# Mutations in a minibinder against a Bacteroidales lipoprotein

The target is a lipoprotein from Bacteroidales.

Target sequence: MKETEFSIYTKWIFVLLTIFNLQACEIEWDDDRPRYPGEATDMLCYKIWSDTFRNNQGFTVTQELRFWADGYGEETLRTVYPDRTQIETFPFEWRWNSYHYDALIWRYRDGAETYFDQLRLDFSTLSGRFGPDSVTFYNMGRF

Starting binder sequence: MKKEEYDKLTPSQKRSLRIFARRDRQLRYEFRNVDDDDDDYRRELRDRYDELYDQYASDIFSPEQFRRYFLEV

The predicted pose of the binder on its target:
């Protein structure tokens, strides 16, 4: 028996059973929940939130986040090579994860969740923490 | 990785590691339905992991650590 194939199936089944049995329905995206903050959502959505760094090869990578008011979102990684630009886009679903609108949660297609906590948002910046690490994204315009 | 080792990483290395970890999950998801004894699958997955390692992990993990964590285990 190949360990990789068996392990992948076992993990996936266990994750599904855990989610179902633990009533992890708190990530149900229900419109009548009191988590829509109006002003905060208007400030977050339909803007390109960008942060730029260099990868291990020394090429410039820009991480862009886009949020739609209906709970859809996209992450784009743009890597600039000498002769081309690599563009990778990863859709996700998001919601506010706090009654004070200082935390976001989003989930990619693989079901894994990302938490962005201690969030501070103004017109120019979206900042917060991925775990112990502080990150700031800059508003690069509307889309 | 131990907390002490993580804390020594530069901010750029920390960001790279977070992207690497997520992309690892996404690659595993993308290839989840492919037969493990398919030689084309294993070669393509290896090539994708090699590219990802070069982009986000090469100054964080040695090649041996990379093989142990992501290609063999």
């Amino acid at each position: 028996m190949k360990e990789t194939e068996f392990s992948i199936y076992t993990k996936w089944i266990f994750v599904l059973l855990t989610i179902f049995n633990l009533q992890a329905c708190e990530i149900e995206w229900d419109d009548d929940r009191p988590r829509y903050p109006g002003e905060a959502t208007d400030m977050l959505c339909y803007k390109i939130w960008s942060d730029t760094f260099r990868n291990n090869q020394g090429f410039t990578v820009t991480q862009e986040l886009r949020f739609w008011a209906d709970g859809y979102g996209e992450e784009t990684l743009r890597t600039v090579y000498p002769d081309r630009t690599q563009i990778e886009t990863f859709p996700f679903e998001w919601r506010w994860n706090s009654y004070h609108y200082d935390a976001l949660i989003w989930r990619y297609r693989d079901g894994a969740e990302t938490y962005f906590d201690q969030l501070r948002l103004d017109f120019s910046t979206l900042s917060g923490r991925f775990g112990p690490d502080s990150v700031t994204f800059y508003n690069m315009g509307r889309f | 990785m131990k907390k002490e080792e993580y804390d020594k990483l530069t901010p750029s290395q920390k960001r790279s590691l977070r992207i690497f970890a997520r992309r690892d999950r996404q690659l595993r998801y993308e290839f989840r339905n492919v037969d493990d004894d398919d030689d084309d699958y294993r070669r393509e997955l290896r090539d994708r992991y090699d590219e990802l390692y070069d982009q986000y992990a090469s100054d964080i993990f040695s090649p041996e650590q990379f093989r142990r964590y992501f290609l063999e285990v």

All structures and binding effects described here are computed predictions, and none has been measured.

Trial 1. The binder's second helix receives aspartate in place of Ser12, tryptophan in place of Ser16 and histidine in place of Arg25. On the target, Ser12 hydrogen-bonds to the Arg54 backbone, Ser16 grazes Phe53 and Asn56, and Arg25 forms a salt bridge with Asp110 and rests against Ala112. The variant comes out far behind in the prediction. It has no reliable placement on the target. Histidine, shorter than arginine and mostly uncharged, would probably forfeit the salt bridge, but any of the three mutations could be responsible.

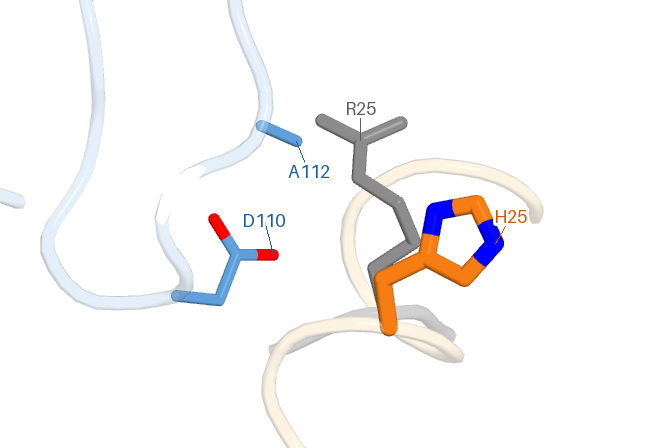
Histidine in place of Arg25, laid onto the earlier design's pose by target Asp110 and Ala112, with the old side chain gray, the new one orange and target residues blue. Throughout, dashed lines are the polar contacts of just the one model drawn; the description keeps to bonds found in a majority of the models.

Trial 2. Aspartate in place of Ser12 and tryptophan in place of Ser16 are tried with Arg25 intact. Both serines lie along the target's stretch from Phe53 to Asn56. The predicted loss is again large, with no settled binding position. Histidine is therefore not needed for a setback. The bulk of tryptophan may disturb the fit, although this pair cannot separate its effect from that of aspartate. The starting sequence remains the working design.

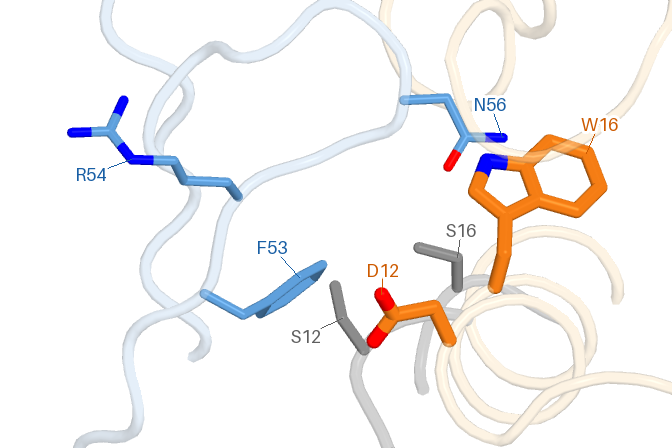
Tryptophan at 16 and aspartate at 12, laid onto the earlier design's pose near target Phe53, Arg54 and Asn56.

Trial 3. The binder takes glycine in place of Asp37, a loop residue without steady target contact, and aspartate in place of Gln55 in the third helix. Gln55 hydrogen-bonds to the target's Tyr81 and Gln86, and backbone to backbone with its Asn56. This variant is predicted to bind better, and both mutations enter the working design. Asp55 keeps the Tyr81 and Asn56 bonds and trades Gln86 for packing and a hydrogen bond with the target's Asn55. The binder shifts, its Glu51 gaining a salt bridge with target Arg84 while several contacts with target Asp133 lapse. The shorter side chain may suit this polar patch, though Gly37 could contribute from outside the interface.

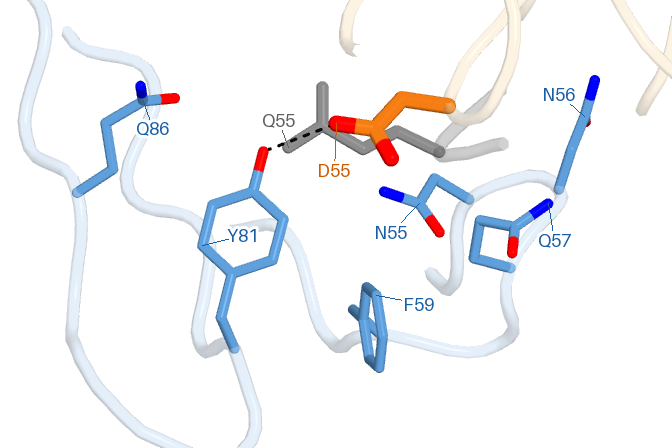
Aspartate in place of Gln55, among target Asn55, Asn56, Tyr81 and Gln86.

Trial 4. The mutations are lysine in place of Gln26, glutamine in place of Asp55 and arginine in place of Tyr69, in the fourth helix. Gln26 lies against the target's Phe90, Asp55 bonds to its Asn55, Asn56 and Tyr81, and Tyr69 touches its Ile8. The prediction puts the variant far behind. Lys26 leaves Phe90 and only brushes the target's Asp110, Arg69 finds no lasting partner, and Gln55 returns to its original bonds. Trading two packing residues for positive charges plausibly adds to the cost of undoing Asp55.

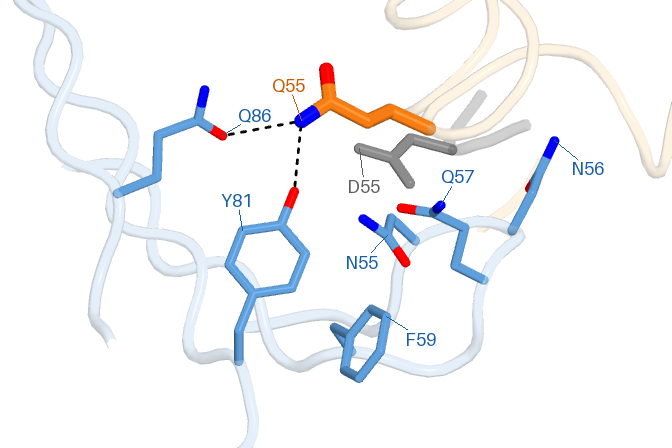
Glutamine in place of Asp55, among target Asn55, Asn56, Tyr81 and Gln86.

Trial 5. Proline goes in place of Arg25, histidine in place of Gln26 and tryptophan in place of Phe70. Arg25 holds both the side chain and the backbone of the target's Asp110, while Gln26 and Phe70 meet its Phe90 and Tyr9, respectively. A large predicted loss follows, and the binder cannot be placed with confidence. Proline is the likeliest cause, since it removes the charge and lacks the backbone amide hydrogen that a helix needs.

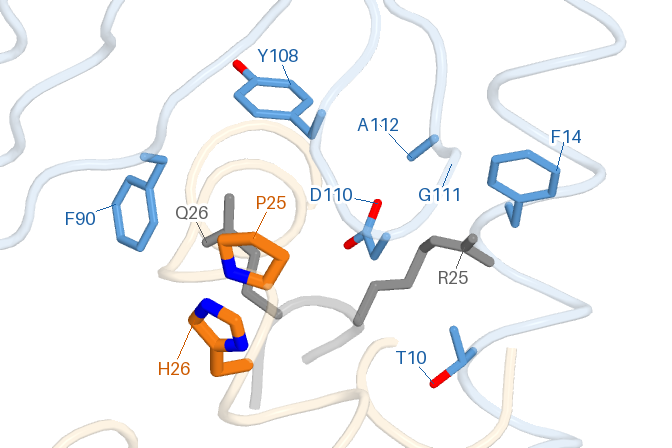
Proline at 25 and histidine at 26, laid onto the earlier design's pose near target Phe90, Asp110 and Ala112.

Trial 6. The binder has methionine in place of Phe20, which makes no consistent target contact, and asparagine in place of Phe70, which leans on the target's Tyr9. It is predicted to bind much worse. No dependable complex emerges. Removing two aromatic rings may weaken the binder's own core as well as the contact with Tyr9.

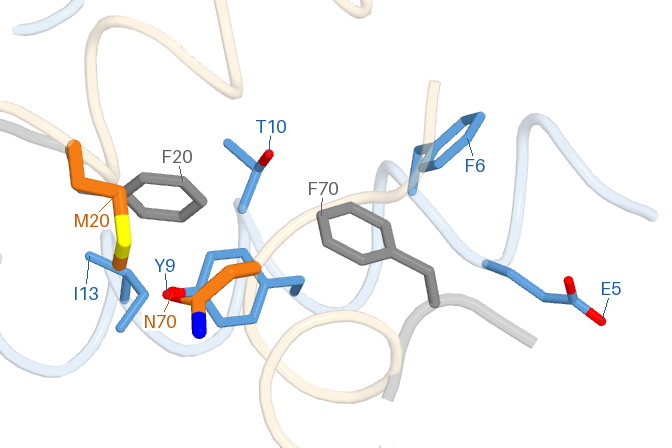
Asparagine at 70 and methionine at 20, laid onto the earlier design's pose near target Phe6, Tyr9 and Ile13.

Trial 7. The sole mutation is glutamate in place of Asp24, a second-helix residue that just reaches the target's Tyr9. The variant comes out far behind in the prediction, its position on the target uncertain. The charge is unchanged and the side chain is only one carbon longer; the contacts do not explain so large an effect.

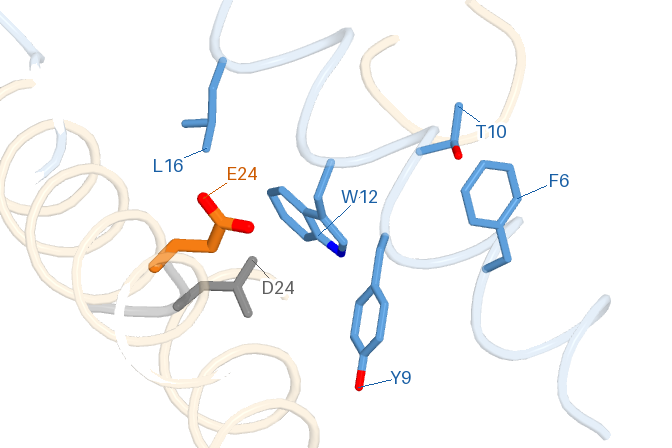
Glutamate in place of Asp24, near target Phe6, Tyr9 and Trp12.

Trial 8. This trial combines glutamate in place of Tyr6, tyrosine in place of Phe70 and methionine in place of Val73. From the first helix, Tyr6 rests on the target's Phe20 and Pro132 and hydrogen-bonds to its Asp133. Phe70 meets the target's Tyr9, and the terminal Val73 has no regular partner. The result is a large predicted loss, without a credible binding arrangement. Glutamate would remove the ring and bring a negative charge toward Asp133, a plausible cause that is not tested alone.

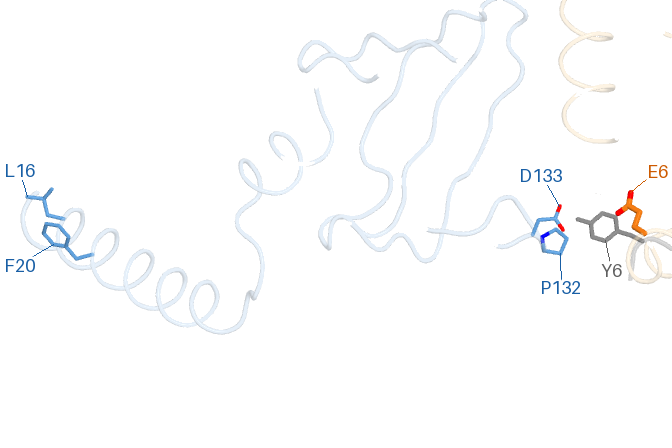
Glutamate in place of Tyr6, near target Phe20, Pro132 and Asp133.

Trial 9. The binder carries serine in place of Gln26, which sits against the target's Phe90. It comes out ahead in the prediction and becomes the working design. Ser26 still touches Phe90, and its neighbours adjust: Ile19 now packs against target Leu77, Arg22 against Phe90, and Arg23 against Glu88 instead of Phe90. A small side chain probably lets the helix settle more comfortably on the target's strands. This agrees with the predicted losses of the lysine and histidine variants, although those carried other mutations.

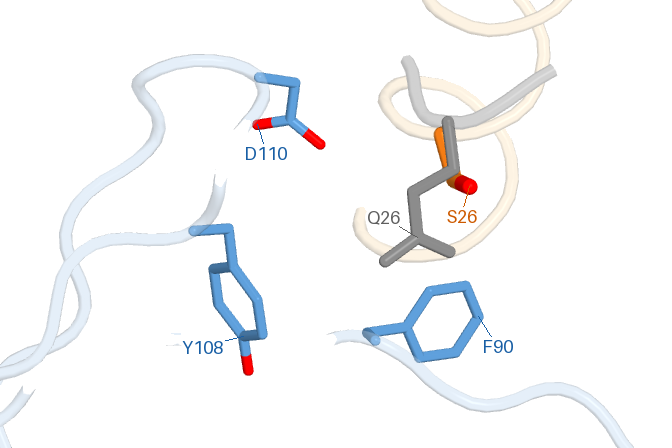
Serine in place of Gln26, beside target Phe90, Tyr108 and Asp110.

Trial 10. The mutations are aspartate in place of Ser12, isoleucine in place of Tyr29 and arginine in place of Asp50. Tyr29 lies against the target's Arg109 and Asp110, while the other two have no steady contact in the working design. The outcome is a predicted gain, and all three are carried forward. Asp12 meets the target's Phe53 and bonds to its Arg54 backbone, Ile29 retains Asp110, and Arg50 stays free. As the binder shifts, Tyr6 and Lys14 regain target Asp133, while Arg18 and Arg22 lose salt bridges to target Asp133 and Asp110, respectively. The gain may come from this reseating and cannot be assigned to one mutation. Asp12 is evidently tolerated here, which casts more suspicion on Trp16 in trial 2.

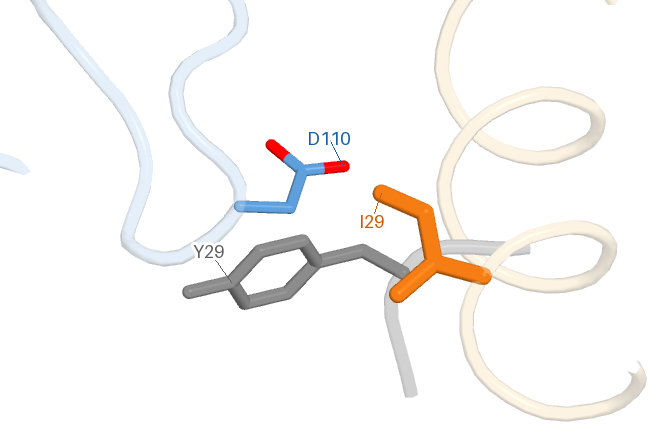
Isoleucine in place of Tyr29 beside target Asp110, with the old binder laid onto the new pose.

Trial 11. Lysine stands in place of Arg15 and glutamate in place of Ala57. Arg15 packs against the target's Asp51 and Phe53 and forms a salt bridge with Asp51; the backbone of Ala57 bonds to the target's Asn56. Predicted binding is much worse. Lys15 keeps the salt bridge and the Phe53 contact but loses the packing against Asp51, and Glu57 only skims Asn56. Both the missing backbone bond and the loss of arginine's broad, flat tip may matter.

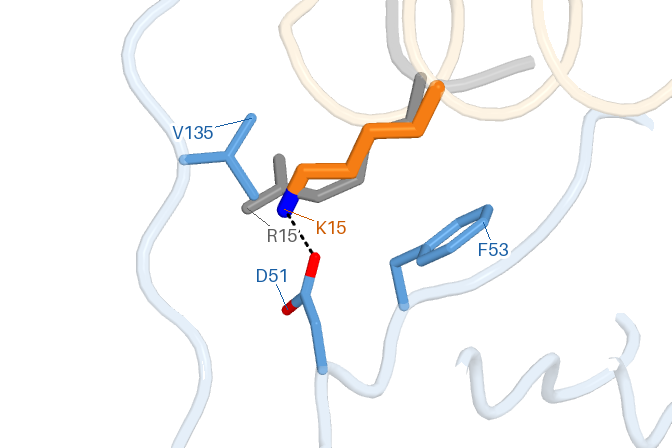
Lysine in place of Arg15, near target Asp51, Phe53 and Val135.

Trial 12. The binder takes lysine in place of Arg15, tryptophan in place of Ser16 and lysine in place of Ala21. Arg15 pairs with the target's Asp51, Ser16 lightly touches its residues Phe53 to Asn56, and Ala21 has no stable contact. The variant falls far behind in the prediction. Trp16 does pack against the target's Phe53, Asn55, Asn56 and Val61, Lys15 keeps its salt bridge, and Lys21 finds no partner. Elsewhere, however, Arg25 loses its salt bridge to target Asp110, and Tyr6 leaves target Pro132. The large ring may win local contact at the expense of the wider fit.

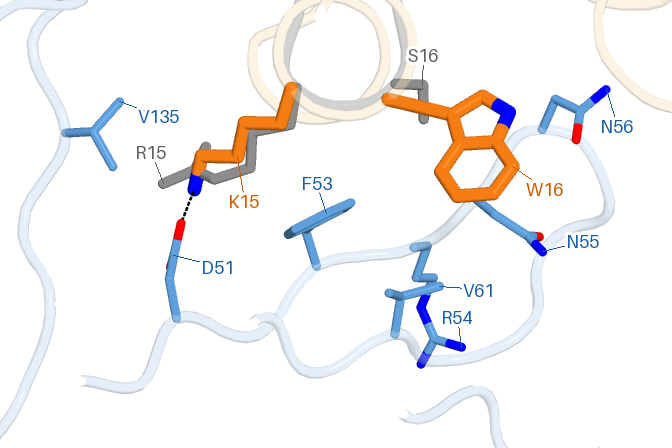
Lysine at 15 and tryptophan at 16, near target Asp51, Phe53, Asn55, Asn56 and Val61.

Trial 13. Glutamate appears in place of both Asp55 and Ala57. Each old residue bonds through its backbone to the target's Asn56, and Asp55 also engages the target's Asn55 and Tyr81. The predicted loss is large, and no trustworthy placement remains. Longer acidic side chains may fit poorly where the two backbones approach so closely.

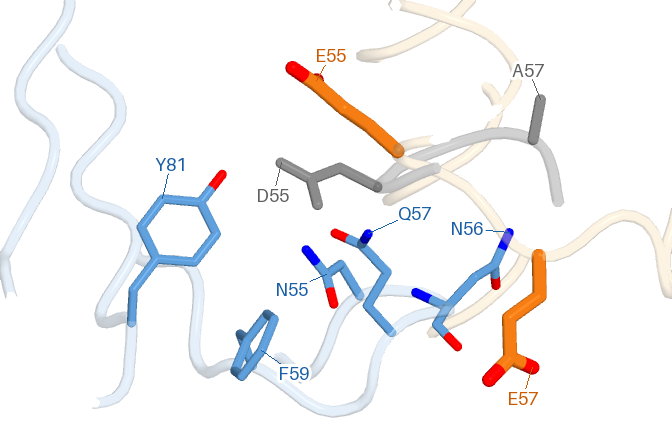
Glutamates at 55 and 57, near target Asn55, Asn56, Gln57 and Tyr81.

Trial 14. The variant has tryptophan in place of Ser16, leucine in place of Glu30 and glutamate in place of Ala57. Ser16 skirts the target's Phe53 to Asn56, Ala57 bonds to that Asn56, and Glu30, in the second helix, has no lasting target contact. It is predicted to bind far worse, with no well-defined complex. Trp16 and Glu57 have each accompanied earlier losses, but the three effects cannot be separated here.

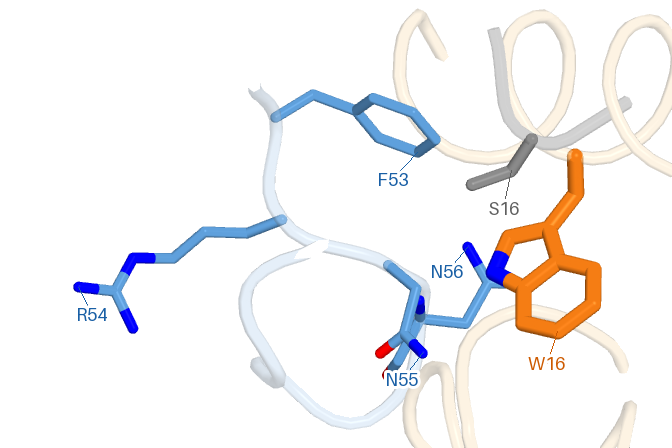
Tryptophan in place of Ser16, laid onto the earlier design's pose near target Phe53, Arg54, Asn55 and Asn56.

Trial 15. Leucine in place of Glu30 is tried alone, at a position with no steady hold on the target. The variant comes out far behind in the prediction and again lacks a reliable placement, so this mutation could account for trial 14 by itself. The interface contacts offer no explanation. The glutamate may help to organize the binder, whose sequence has many arginines nearby.

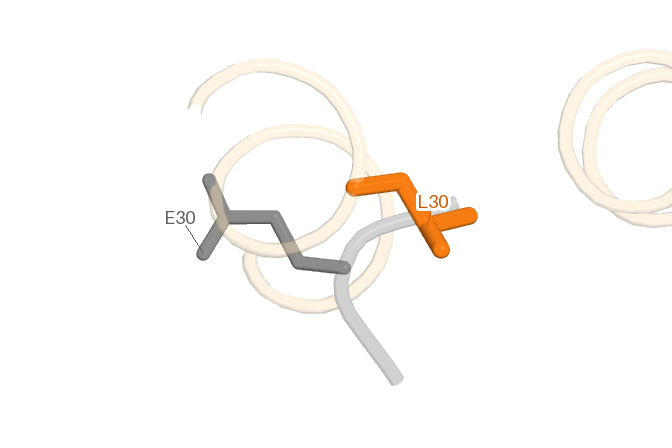
Leucine in place of Glu30, with no target residue close enough to be drawn.

Trial 16. The mutations are lysine in place of Arg23 and glutamate in place of Ala57. Arg23 forms a salt bridge with the target's Glu88 and rests on its Phe90, while Ala57 bonds to its Asn56. The prediction shows a large loss. Lys23 preserves both contacts, but Glu57 gives up the backbone bond and merely grazes the target's Gln57. The binder shifts, breaking the salt bridge from its Glu51 to target Arg84. Glu57 is the stronger suspect, since every variant carrying it falls behind.

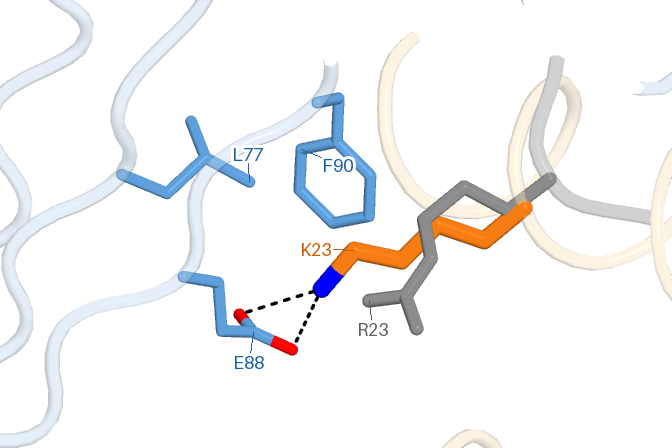
Lysine in place of Arg23 near target Leu77, Glu88 and Phe90, with the old binder laid onto the new pose.

The best design overall is that of trial 10, which carries Asp12, Ser26, Ile29, Gly37, Arg50 and Asp55. It is predicted to bind far better than the starting design, with a confidently modelled interface.

Final binder sequence: MKKEEYDKLTPDQKRSLRIFARRDRSLRIEFRNVDDGDDDYRRELRDRYRELYDDYASDIFSPEQFRRYFLEV

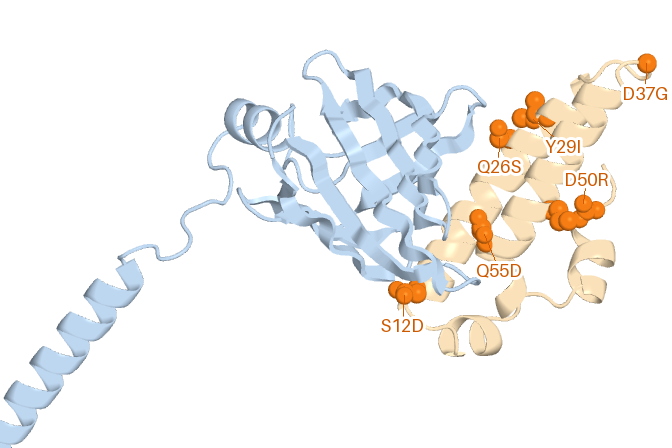
The whole final complex, with the target pale blue, the binder pale orange and side chains that differ from the start as orange spheres.

Against this target, the predictions favor a second helix whose arginines meet acidic residues beside nonpolar ones. Binder Arg15 pairs with Asp51 beside Phe53, Arg22 with Glu75 beside Tyr108, Arg23 with Glu88 beside Phe90, and Arg25 with Asp110 beside Ala112. Between them, the hydrophobic Ile19 covers the target's Phe53 and Leu77, and a small side chain is favored at 26. The binder's Tyr6 supplies a ring and a hydrogen bond at target Pro132 and Asp133.

In the third helix, the predictions favor the short, polar Asp55 against the target's Asn55 and Tyr81, an acid at 51 facing its Arg84, and an aromatic at 56 over its Phe53 and Val61. Alanine at 57 preserves one of a run of backbone bonds to target Asn56.

The predictions disfavor glutamate at 24 and leucine at 30, each costly alone despite little or no target contact. They also argue against tryptophan at 16, glutamate at 57, and replacing Tyr6, Arg15, Arg23, Arg25 or Phe70, although these mutations are seen only in combination with others.